Side-chain replacements in a nanobody modelled against an HTH crp-type domain-containing protein

The target is an HTH crp-type domain-containing protein from Bradyrhizobium.

Target sequence: MLTKSRLYHVTRLWVELTRQLHRTVAPEMQHQFGSRIGLLLIGAAVYISTVEGRPMTASGLAAFVGMPRATLIRRLARLRRLGIVDKVGGTYRTTAKRLDQLSRNDQAAPLVRLVRATHEKLR

Starting nanobody, numbered sequentially along the chain: EVQLQASGGGLVQAGGSLRLSCAASRSISSLLVMGWYRQAPGKQRELVASIFNDGYTEYPDSVKGRFAISRDNAENTVYLQMNSLKPEDTAVYYCNTITFGLRSFWGQGTQVTVSS

Computed backbone of the complex, before any changes:
């Protein structure tokens, strides 16, 4: 019966979005991502820059996600080994194989529902 | 909606060359990435070449140095030049695109057979 705060609803959204984004990882790779939310964040940042047509350097990605550059580089190396990210001329982009995987399922529908539900709670 | 028409498959001897074409129904400069995949009997479909809107290309190690993807924006066509062909390259080849909206579209397959 108590109305929950805007902070509660936004925080709940963040947790639920993170869980749904983890589910976009192919089953054979899910244990590689496991409890490493940082890999999901970095993969998402690379995806954003790829779709925007402006791939970022390691320094740019580190600034974008708020992570030390050395830590980010190690995690990018793992995403490269998993075939999710490719390094080209000092910048990083999402591989065509990964983009294809993402395009095959309606990955956005559960995320959009969460955002819409949260929007209604904040009105 | 994007329609893709693949062509250029055939039979070729090992060591030979073949060029595949993929014509798109709309401007390929408006597509995020175009690529070629192949599927041999009993195997999963695999990417063999891709070209992004900005010209960046990707190849797996199995074809790197032998295959070259290119595009002709004026003709809305992407090409796959396949050189030094091996019997292991025998497969049905498909062209594909992914739009900026993360929608995927596929062409019909074209058979490539490499005889020893």
């Amino acid at each position: 019966m108590l109305t929950k705060s805007r902070l509660y609803h936004v925080t709940r959204l963040w947790v639920e979005l993170t869980r749904q984004l983890h589910r976009t990882v192919a089953p054979e790779m899910q244990h590689q991502f496991g409890s490493r939310i940082g890999l999901l964040l970095i993969g998402a940042a690379v995806y954003i820059s790829t779709v925007e047509g402006r791939p970022m350097t390691a320094s740019g990605l580190a600034a974008f996600v708020g992570m030390p550059r050395a830590t980010l580089i190690r995690r990018l190396a793992r995403l490269r080994r998993l075939g999710i990210v490719d390094k080209v001329g000092g910048t990083y982009r999402t591989t065509a194989k990964r983009l294809d995987q993402l395009s095959r399922n309606d990955q956005a529908a559960p995320l959009v529902r969460l955002v819409r539900a949260t929007h209604e709670k904040l009105r | 909606e994007v329609q893709l028409q693949a062509s250029g498959g055939g039979l070729v001897q090992a060591g030979g060359s073949l060029r595949l074409s993929c014509a798109a129904s709309r401007s390929i400069s408006s597509l995020l990435v175009m690529g070629w995949y192949r599927q041999a009997p009993g195997k999963q479909r695999e990417l063999v070449a891709s070209i992004f809107n900005d010209g960046y290309t990707e190849y797996p190690d199995s074809v790197k140095g032998r295959f070259a993807i290119s595009r002709d924006n004026a003709e809305n066509t992407v090409y796959l030049q396949m050189n030094s062909l091996k019997p292991e390259d025998t497969a049905v080849y498909y062209c594909n695109t992914i739009t900026f909206g993360l929608r995927s579209f596929w062409g019909q397959g074209t058979q490539v057979t490499v005889s020893s």

All structures and binding changes are computed predictions, not measurements.

The first candidate carries p.Leu31Phe, and its predicted binding is on par with that of the starting nanobody. Neither side chain at this CDR1 position keeps a contact with the target, so the starting sequence remains the working design.

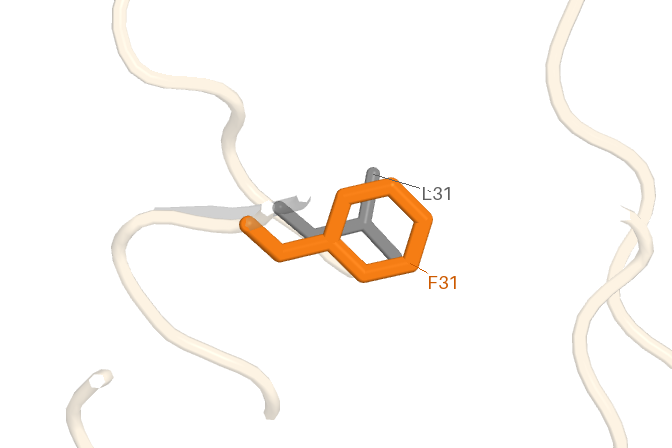
Binder p.Leu31Phe, with the old side chain gray and the new one orange; target residues, blue in close-ups, are too distant to appear here. Throughout, dashed lines are the polar contacts of just the one model drawn; the text follows the consensus of the predictions, so the two can differ.

With p.Leu102Ile introduced in CDR3, modelled affinity holds steady. Both isomers lie against the target's helical residues Tyr47, Leu102 and Ser103. Isoleucine also reaches target Val51, without evident benefit, and is not adopted here.

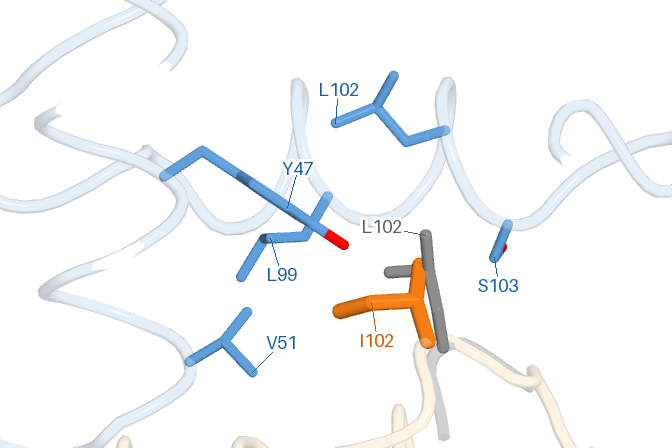
Binder p.Leu102Ile beside target Tyr47, Val51, Leu102 and Ser103.

One would expect the candidate combining p.Tyr56His, p.Gly101Ser and p.Ser104Asp to bind far more weakly than the working design. Binder Tyr56, in CDR2, normally hydrogen-bonds to Asp86 and rests on Val88 and Arg93 in the target's strands, whereas the two CDR3 residues contribute little contact. Losing the tyrosine is thus a plausible cause, but the candidate cannot be placed reliably on the target, and the replacements are not separated.

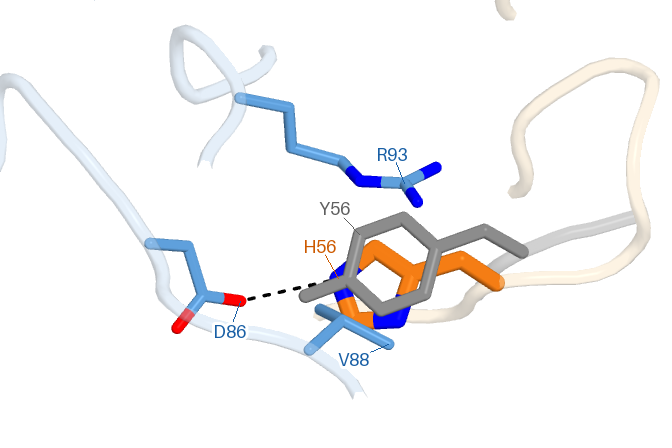
Binder p.Tyr56His with target Asp86, Val88 and Arg93.

With p.Tyr56Gln, p.Ile98Ala and p.Leu102Val, predicted affinity sinks below that of the working design. Glutamine stays against target Val88 and Arg93 but lacks the bond to Asp86. In CDR3, Ala98 still meets target Leu99 and Asp100, while Val102 has no lasting contact and binder Phe100 takes over at target Tyr47 and Leu102. The missing bond and the smaller hydrophobic side chains may each contribute.

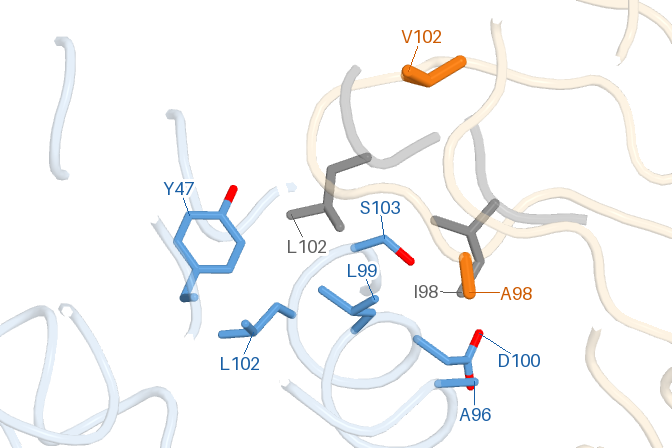
Binder p.Ile98Ala and p.Leu102Val near target Tyr47, Leu99, Asp100 and Leu102.

The p.Arg103Met replacement is predicted to leave affinity about the same. Neither residue at this CDR3 position engages the target consistently, which may explain why the charge is dispensable. The working design keeps arginine.

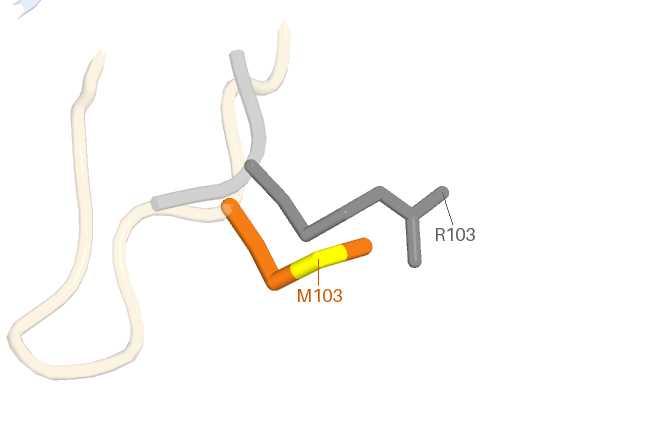
Binder p.Arg103Met, with no target residue near enough to draw.

The next candidate carries p.Tyr56Asp alone, and its computed binding is far weaker, with no dependable binding orientation. Aspartate removes the ring that covered target Val88 and Arg93 and would put a negative charge near target Asp86. Lost packing and repulsion are both likely costs.

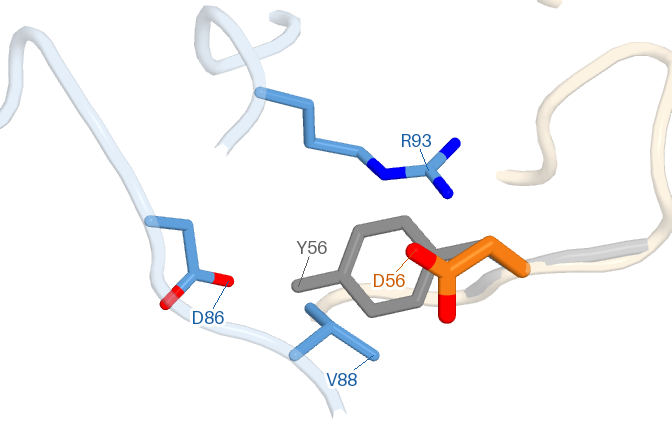
Binder p.Tyr56Asp, overlaid on the earlier design's pose, with target Asp86, Val88 and Arg93.

With p.Ser50Ala, p.Phe100Ser and p.Leu102Ile introduced, predicted affinity rises. Binder position 50, in CDR2, only grazes target Ala96 before and after. Ser100 brushes target Tyr47 and Val51, where phenylalanine brushed Val51, and Ile102 keeps leucine's partners. Elsewhere, binder Glu58 gains packing against target Ala96, and binder Ser104 hydrogen-bonds to target Ser103. Shedding a bulky, little-used ring may let CDR3 settle, although no replacement can be credited individually. All three enter the working design.

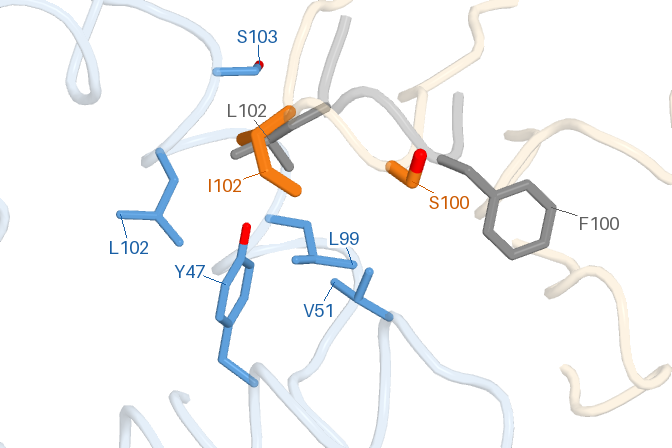
Binder p.Leu102Ile and p.Phe100Ser beside target Tyr47, Val51, Leu102 and Ser103.

One would expect a candidate with p.Val33Gln, p.Ala50Val and p.Glu58Met to bind more weakly than this new working design. Methionine removes a like charge near target Asp86 and touches target Arg93, but gives up glutamate's hydrogen bond to the target Ala96 backbone and its packing against Thr95. Binder Gln33, in CDR1, and Val50 offer little or no contact. The nanobody shifts, separating its Leu32, Tyr37 and Phe52 from target Val51, Asp100 and Ala96, respectively, which suggests a cost spread across the interface.

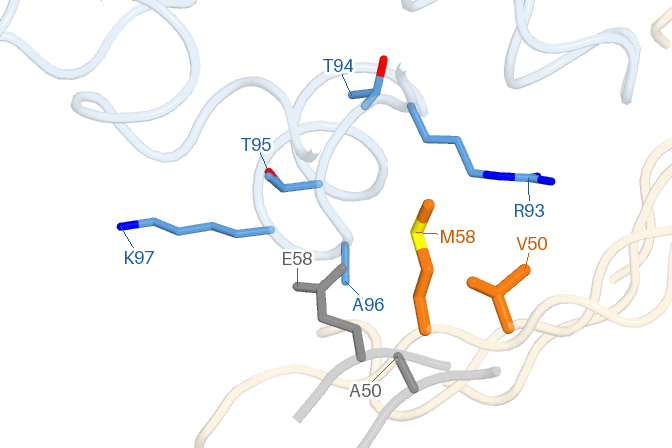
Binder p.Glu58Met and p.Ala50Val near target Arg93, Thr95 and Ala96.

The p.Gly101Asp candidate's modelled affinity rises above that of the working design. Glycine has no stable partner, and aspartate only skims Gln107 in a target loop, but its CDR3 neighbours engage more fully. Binder Ser100 gains a backbone hydrogen bond to target Tyr47 and packing against Val51, and binder Ile102 reaches target Leu99, although binder Ser104 loses its bond to target Ser103. Replacing flexible glycine may favor a loop shape that fits these helices. The replacement is carried forward.

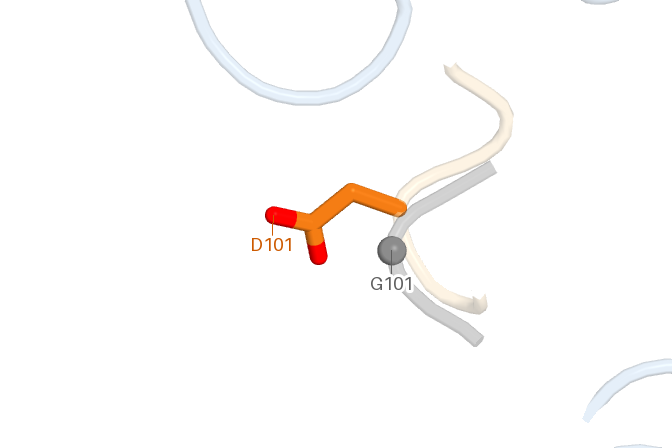
Binder p.Gly101Asp, with no target residue within drawing distance.

Together, p.Tyr56Asn, p.Asp101Gln and p.Ser104Tyr severely compromise predicted affinity. The short Asn56 retains target Val88 but loses Asp86 and Arg93, and Gln101 has no regular partner. Binder Tyr104 bonds to the target Leu99 backbone, and framework Arg45 forms a salt bridge with target Asp100. These additions apparently cannot offset the losses, which include binder Leu32 packing against target Leu99.

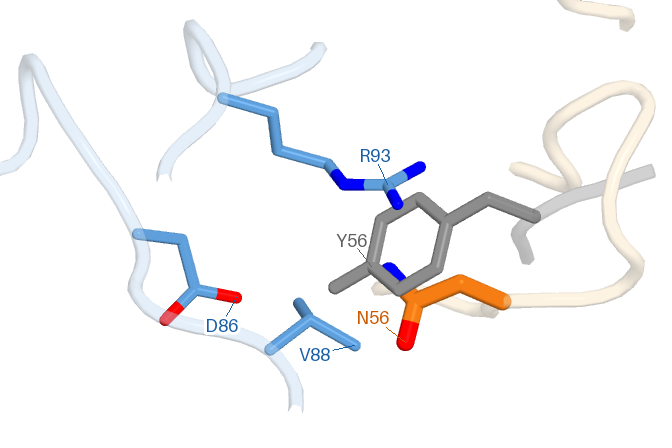
Binder p.Tyr56Asn with target Asp86, Val88 and Arg93.

For the candidate with p.Leu31Phe, p.Ile102Leu and p.Ser104Gly, computed binding is weaker than that of the working design. Binder positions 31 and 104 remain peripheral. Leucine keeps target Tyr47 and Leu102 but loses Leu99, Ser103 and Gln107, and binder Ser100 loses its hydrogen bond and packing. The contacts point toward binder position 102, though glycine could also loosen the loop.

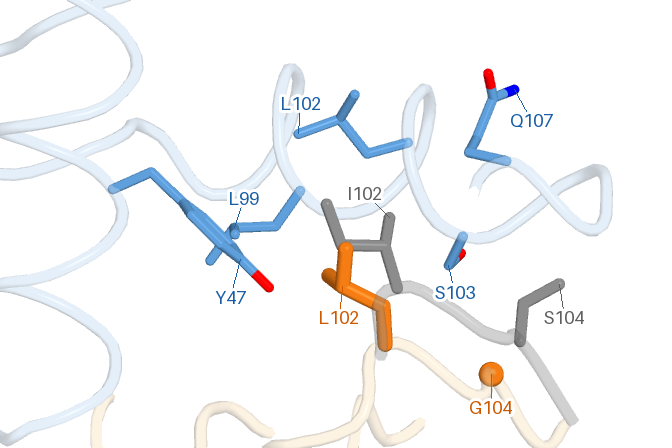
Binder p.Ile102Leu and p.Ser104Gly near target Tyr47, Leu99, Leu102, Ser103 and Gln107.

With p.Asp54Tyr introduced in CDR2, predicted affinity falls sharply. Aspartate forms a salt bridge with target Arg93, whereas tyrosine merely leans against it. CDR3 contacts with target Val51 and Leu99 also disappear, so the penalty may reflect both the lost charge pairing and the strain of accommodating a large ring.

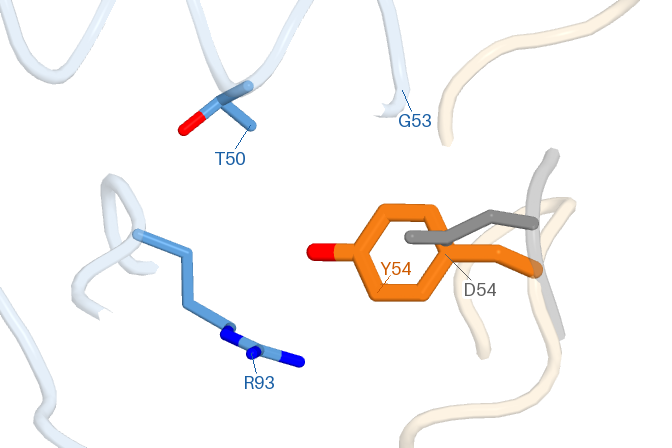
Binder p.Asp54Tyr with target Thr50, Gly53 and Arg93.

One would expect the combination of p.Ala50Ser, p.Tyr56His and p.Ile102Leu to bind much more weakly. Histidine preserves tyrosine's partners, including the bond to target Asp86, and binder position 50 stays marginal. Leucine loses target Leu99 and Gln107, binder Ser100 disengages from target Tyr47 and Val51, and binder Glu58 loses packing against target Ala96. These changes fit a decline but do not clearly explain its size.

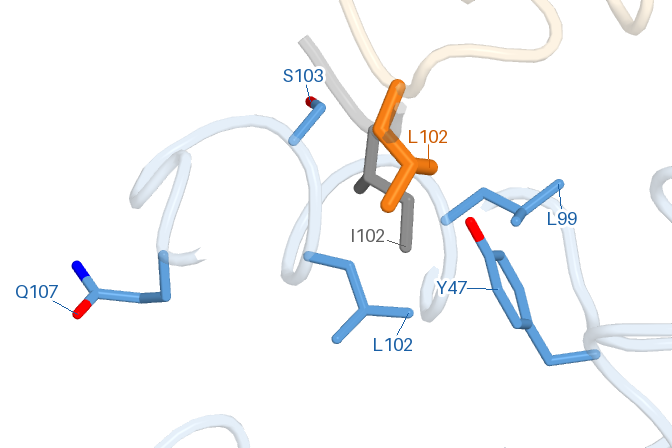
Binder p.Ile102Leu beside target Tyr47, Leu99, Leu102, Ser103 and Gln107.

With p.Asp101Gln, p.Ile102Val and p.Arg103Ser, all in CDR3, modelled affinity drops below that of the working design. Binder positions 101 and 103 lose their glancing contacts with target Gln107 and Asp106. Valine meets target Tyr47, Val51 and Ser103 but not Leu99, Leu102 or Gln107, and the backbone bond from binder Ser100 is lost. Valine may be too short to span this patch.

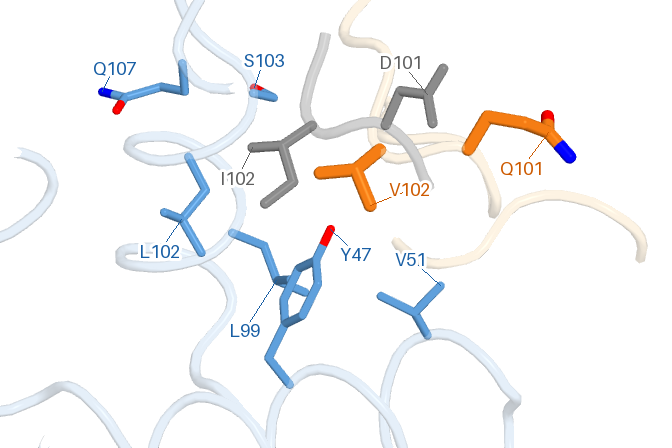
Binder p.Ile102Val and p.Asp101Gln near target Tyr47, Val51, Leu102 and Gln107.

The set of p.Asp54Ile, p.Ile98Val and p.Ile102Val lowers predicted affinity. Ile54 touches target Pro55 in place of the salt bridge to Arg93. Val98 keeps target Leu99 and Asp100, while Val102 is confined to target Tyr47 and Val51. New hydrogen bonds from binder Asn96 and Ser104 to target Asp100 may soften the loss. The decline is milder than with p.Asp54Tyr, suggesting that the broken salt bridge is only part of that earlier penalty.

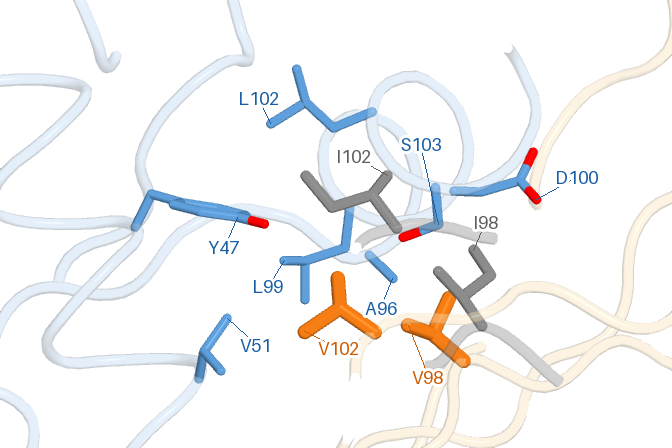
Binder p.Ile102Val and p.Ile98Val near target Tyr47, Val51, Leu99 and Asp100.

Another candidate combines p.Leu32Tyr, p.Tyr56Lys and p.Ser104Ala, and its computed binding is far weaker. In CDR1, Tyr32 keeps target Val51 and Leu99 and adds a bond to the target Thr50 backbone. Lys56 forms a salt bridge with target Asp86 while retaining Val88 and Arg93, and Ala104 stays peripheral. Binder Phe52 and Ile102 lose some packing, but the contacts explain the result poorly. Lysine's positive charge beside target Arg93 is one possible cost.

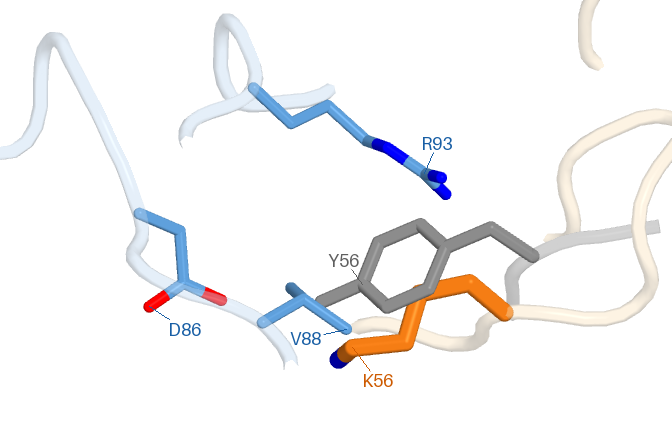
Binder p.Tyr56Lys with target Asp86, Val88 and Arg93.

With p.Tyr56His, p.Ser100Phe and p.Ile102Leu introduced, predicted affinity falls. Histidine again keeps tyrosine's partners, though with a smaller ring. Phe100 touches target Val51 without the backbone bond to Tyr47, and leucine no longer reaches target Gln107. Any of the three could contribute.

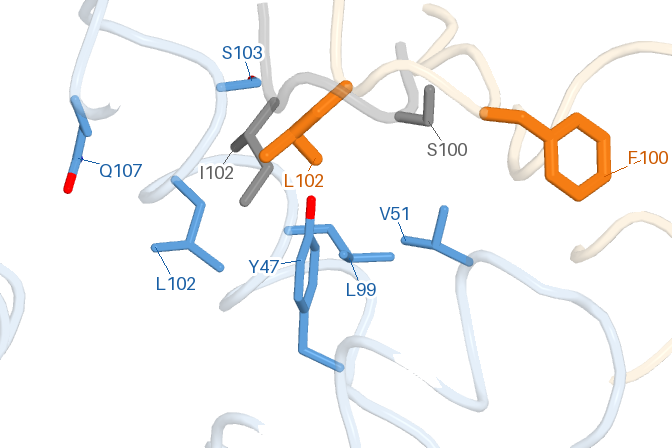
Binder p.Ile102Leu and p.Ser100Phe beside target Tyr47, Val51, Leu102 and Gln107.

One would expect p.Ile102Leu alone to weaken binding. Leucine holds only target Tyr47 and Leu102, and the backbone bond from binder Ser100 disappears. Binder Leu32 and Phe52 also part from target Leu99 and Thr50, respectively. Because the isomers perform alike in the starting nanobody, the advantage of isoleucine, which branches closer to the backbone, seems to depend on the other adopted replacements.

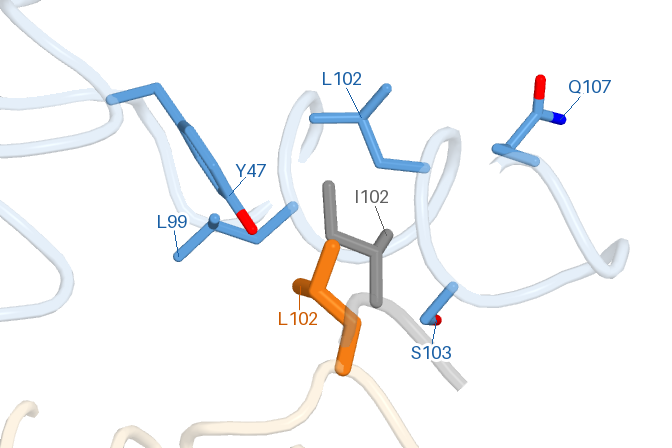
Binder p.Ile102Leu among target Tyr47, Leu99, Leu102, Ser103 and Gln107.

The p.Phe52Tyr candidate's modelled affinity sinks far below that of the working design. This CDR2 phenylalanine sits against target Thr50, Ala96 and Leu99. Tyrosine bonds to the backbone of target Thr94 and Ala96 but gives up packing against Ala96 and Leu99, and binder Tyr37, Glu58 and Ser100 also lose contacts. Accommodating the hydroxyl probably disturbs a close nonpolar fit.

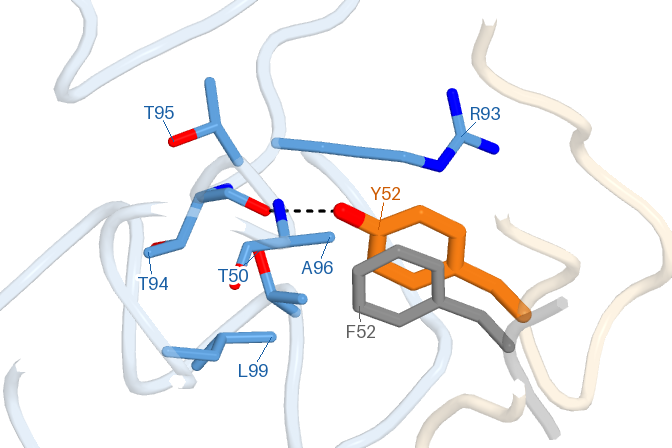
Binder p.Phe52Tyr with target Thr50, Thr94, Ala96 and Leu99.

The best design overall carries p.Ser50Ala, p.Phe100Ser, p.Gly101Asp and p.Leu102Ile. It is predicted to bind far better than the starting nanobody, with moderate confidence in the modelled interface.

Final sequence: EVQLQASGGGLVQAGGSLRLSCAASRSISSLLVMGWYRQAPGKQRELVAAIFNDGYTEYPDSVKGRFAISRDNAENTVYLQMNSLKPEDTAVYYCNTITSDIRSFWGQGTQVTVSS

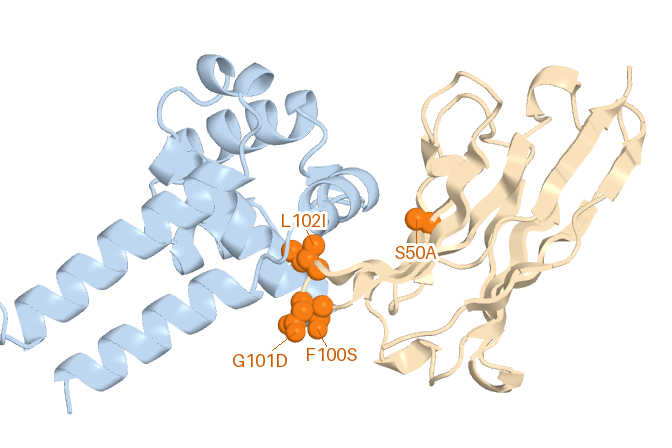
The final complex, with the target pale blue, the binder pale orange and side chains that differ from the start as orange spheres.

Against the target's strands, the predictions favor binder Asp54 paired with target Arg93, and binder Tyr56 bonding to target Asp86 while covering Val88 and Arg93. Against the helices, they favor a nonpolar ring at binder position 52 and a CDR3 with Ser100, Asp101 and Ile102, which presents a backbone bond to target Tyr47 and spreads isoleucine across target Tyr47, Leu99, Leu102 and Ser103. Binder Leu32, Tyr37, Glu58 and Ile98 supply further contacts, although none is tested alone.

The predictions disfavor every candidate that replaces binder Tyr56, along with a hydroxyl on Phe52, a bulky neutral residue at position 54, and leucine or valine at position 102 in the final loop. An added hydrogen bond or salt bridge appears to be a poor trade when existing packing is lost with it.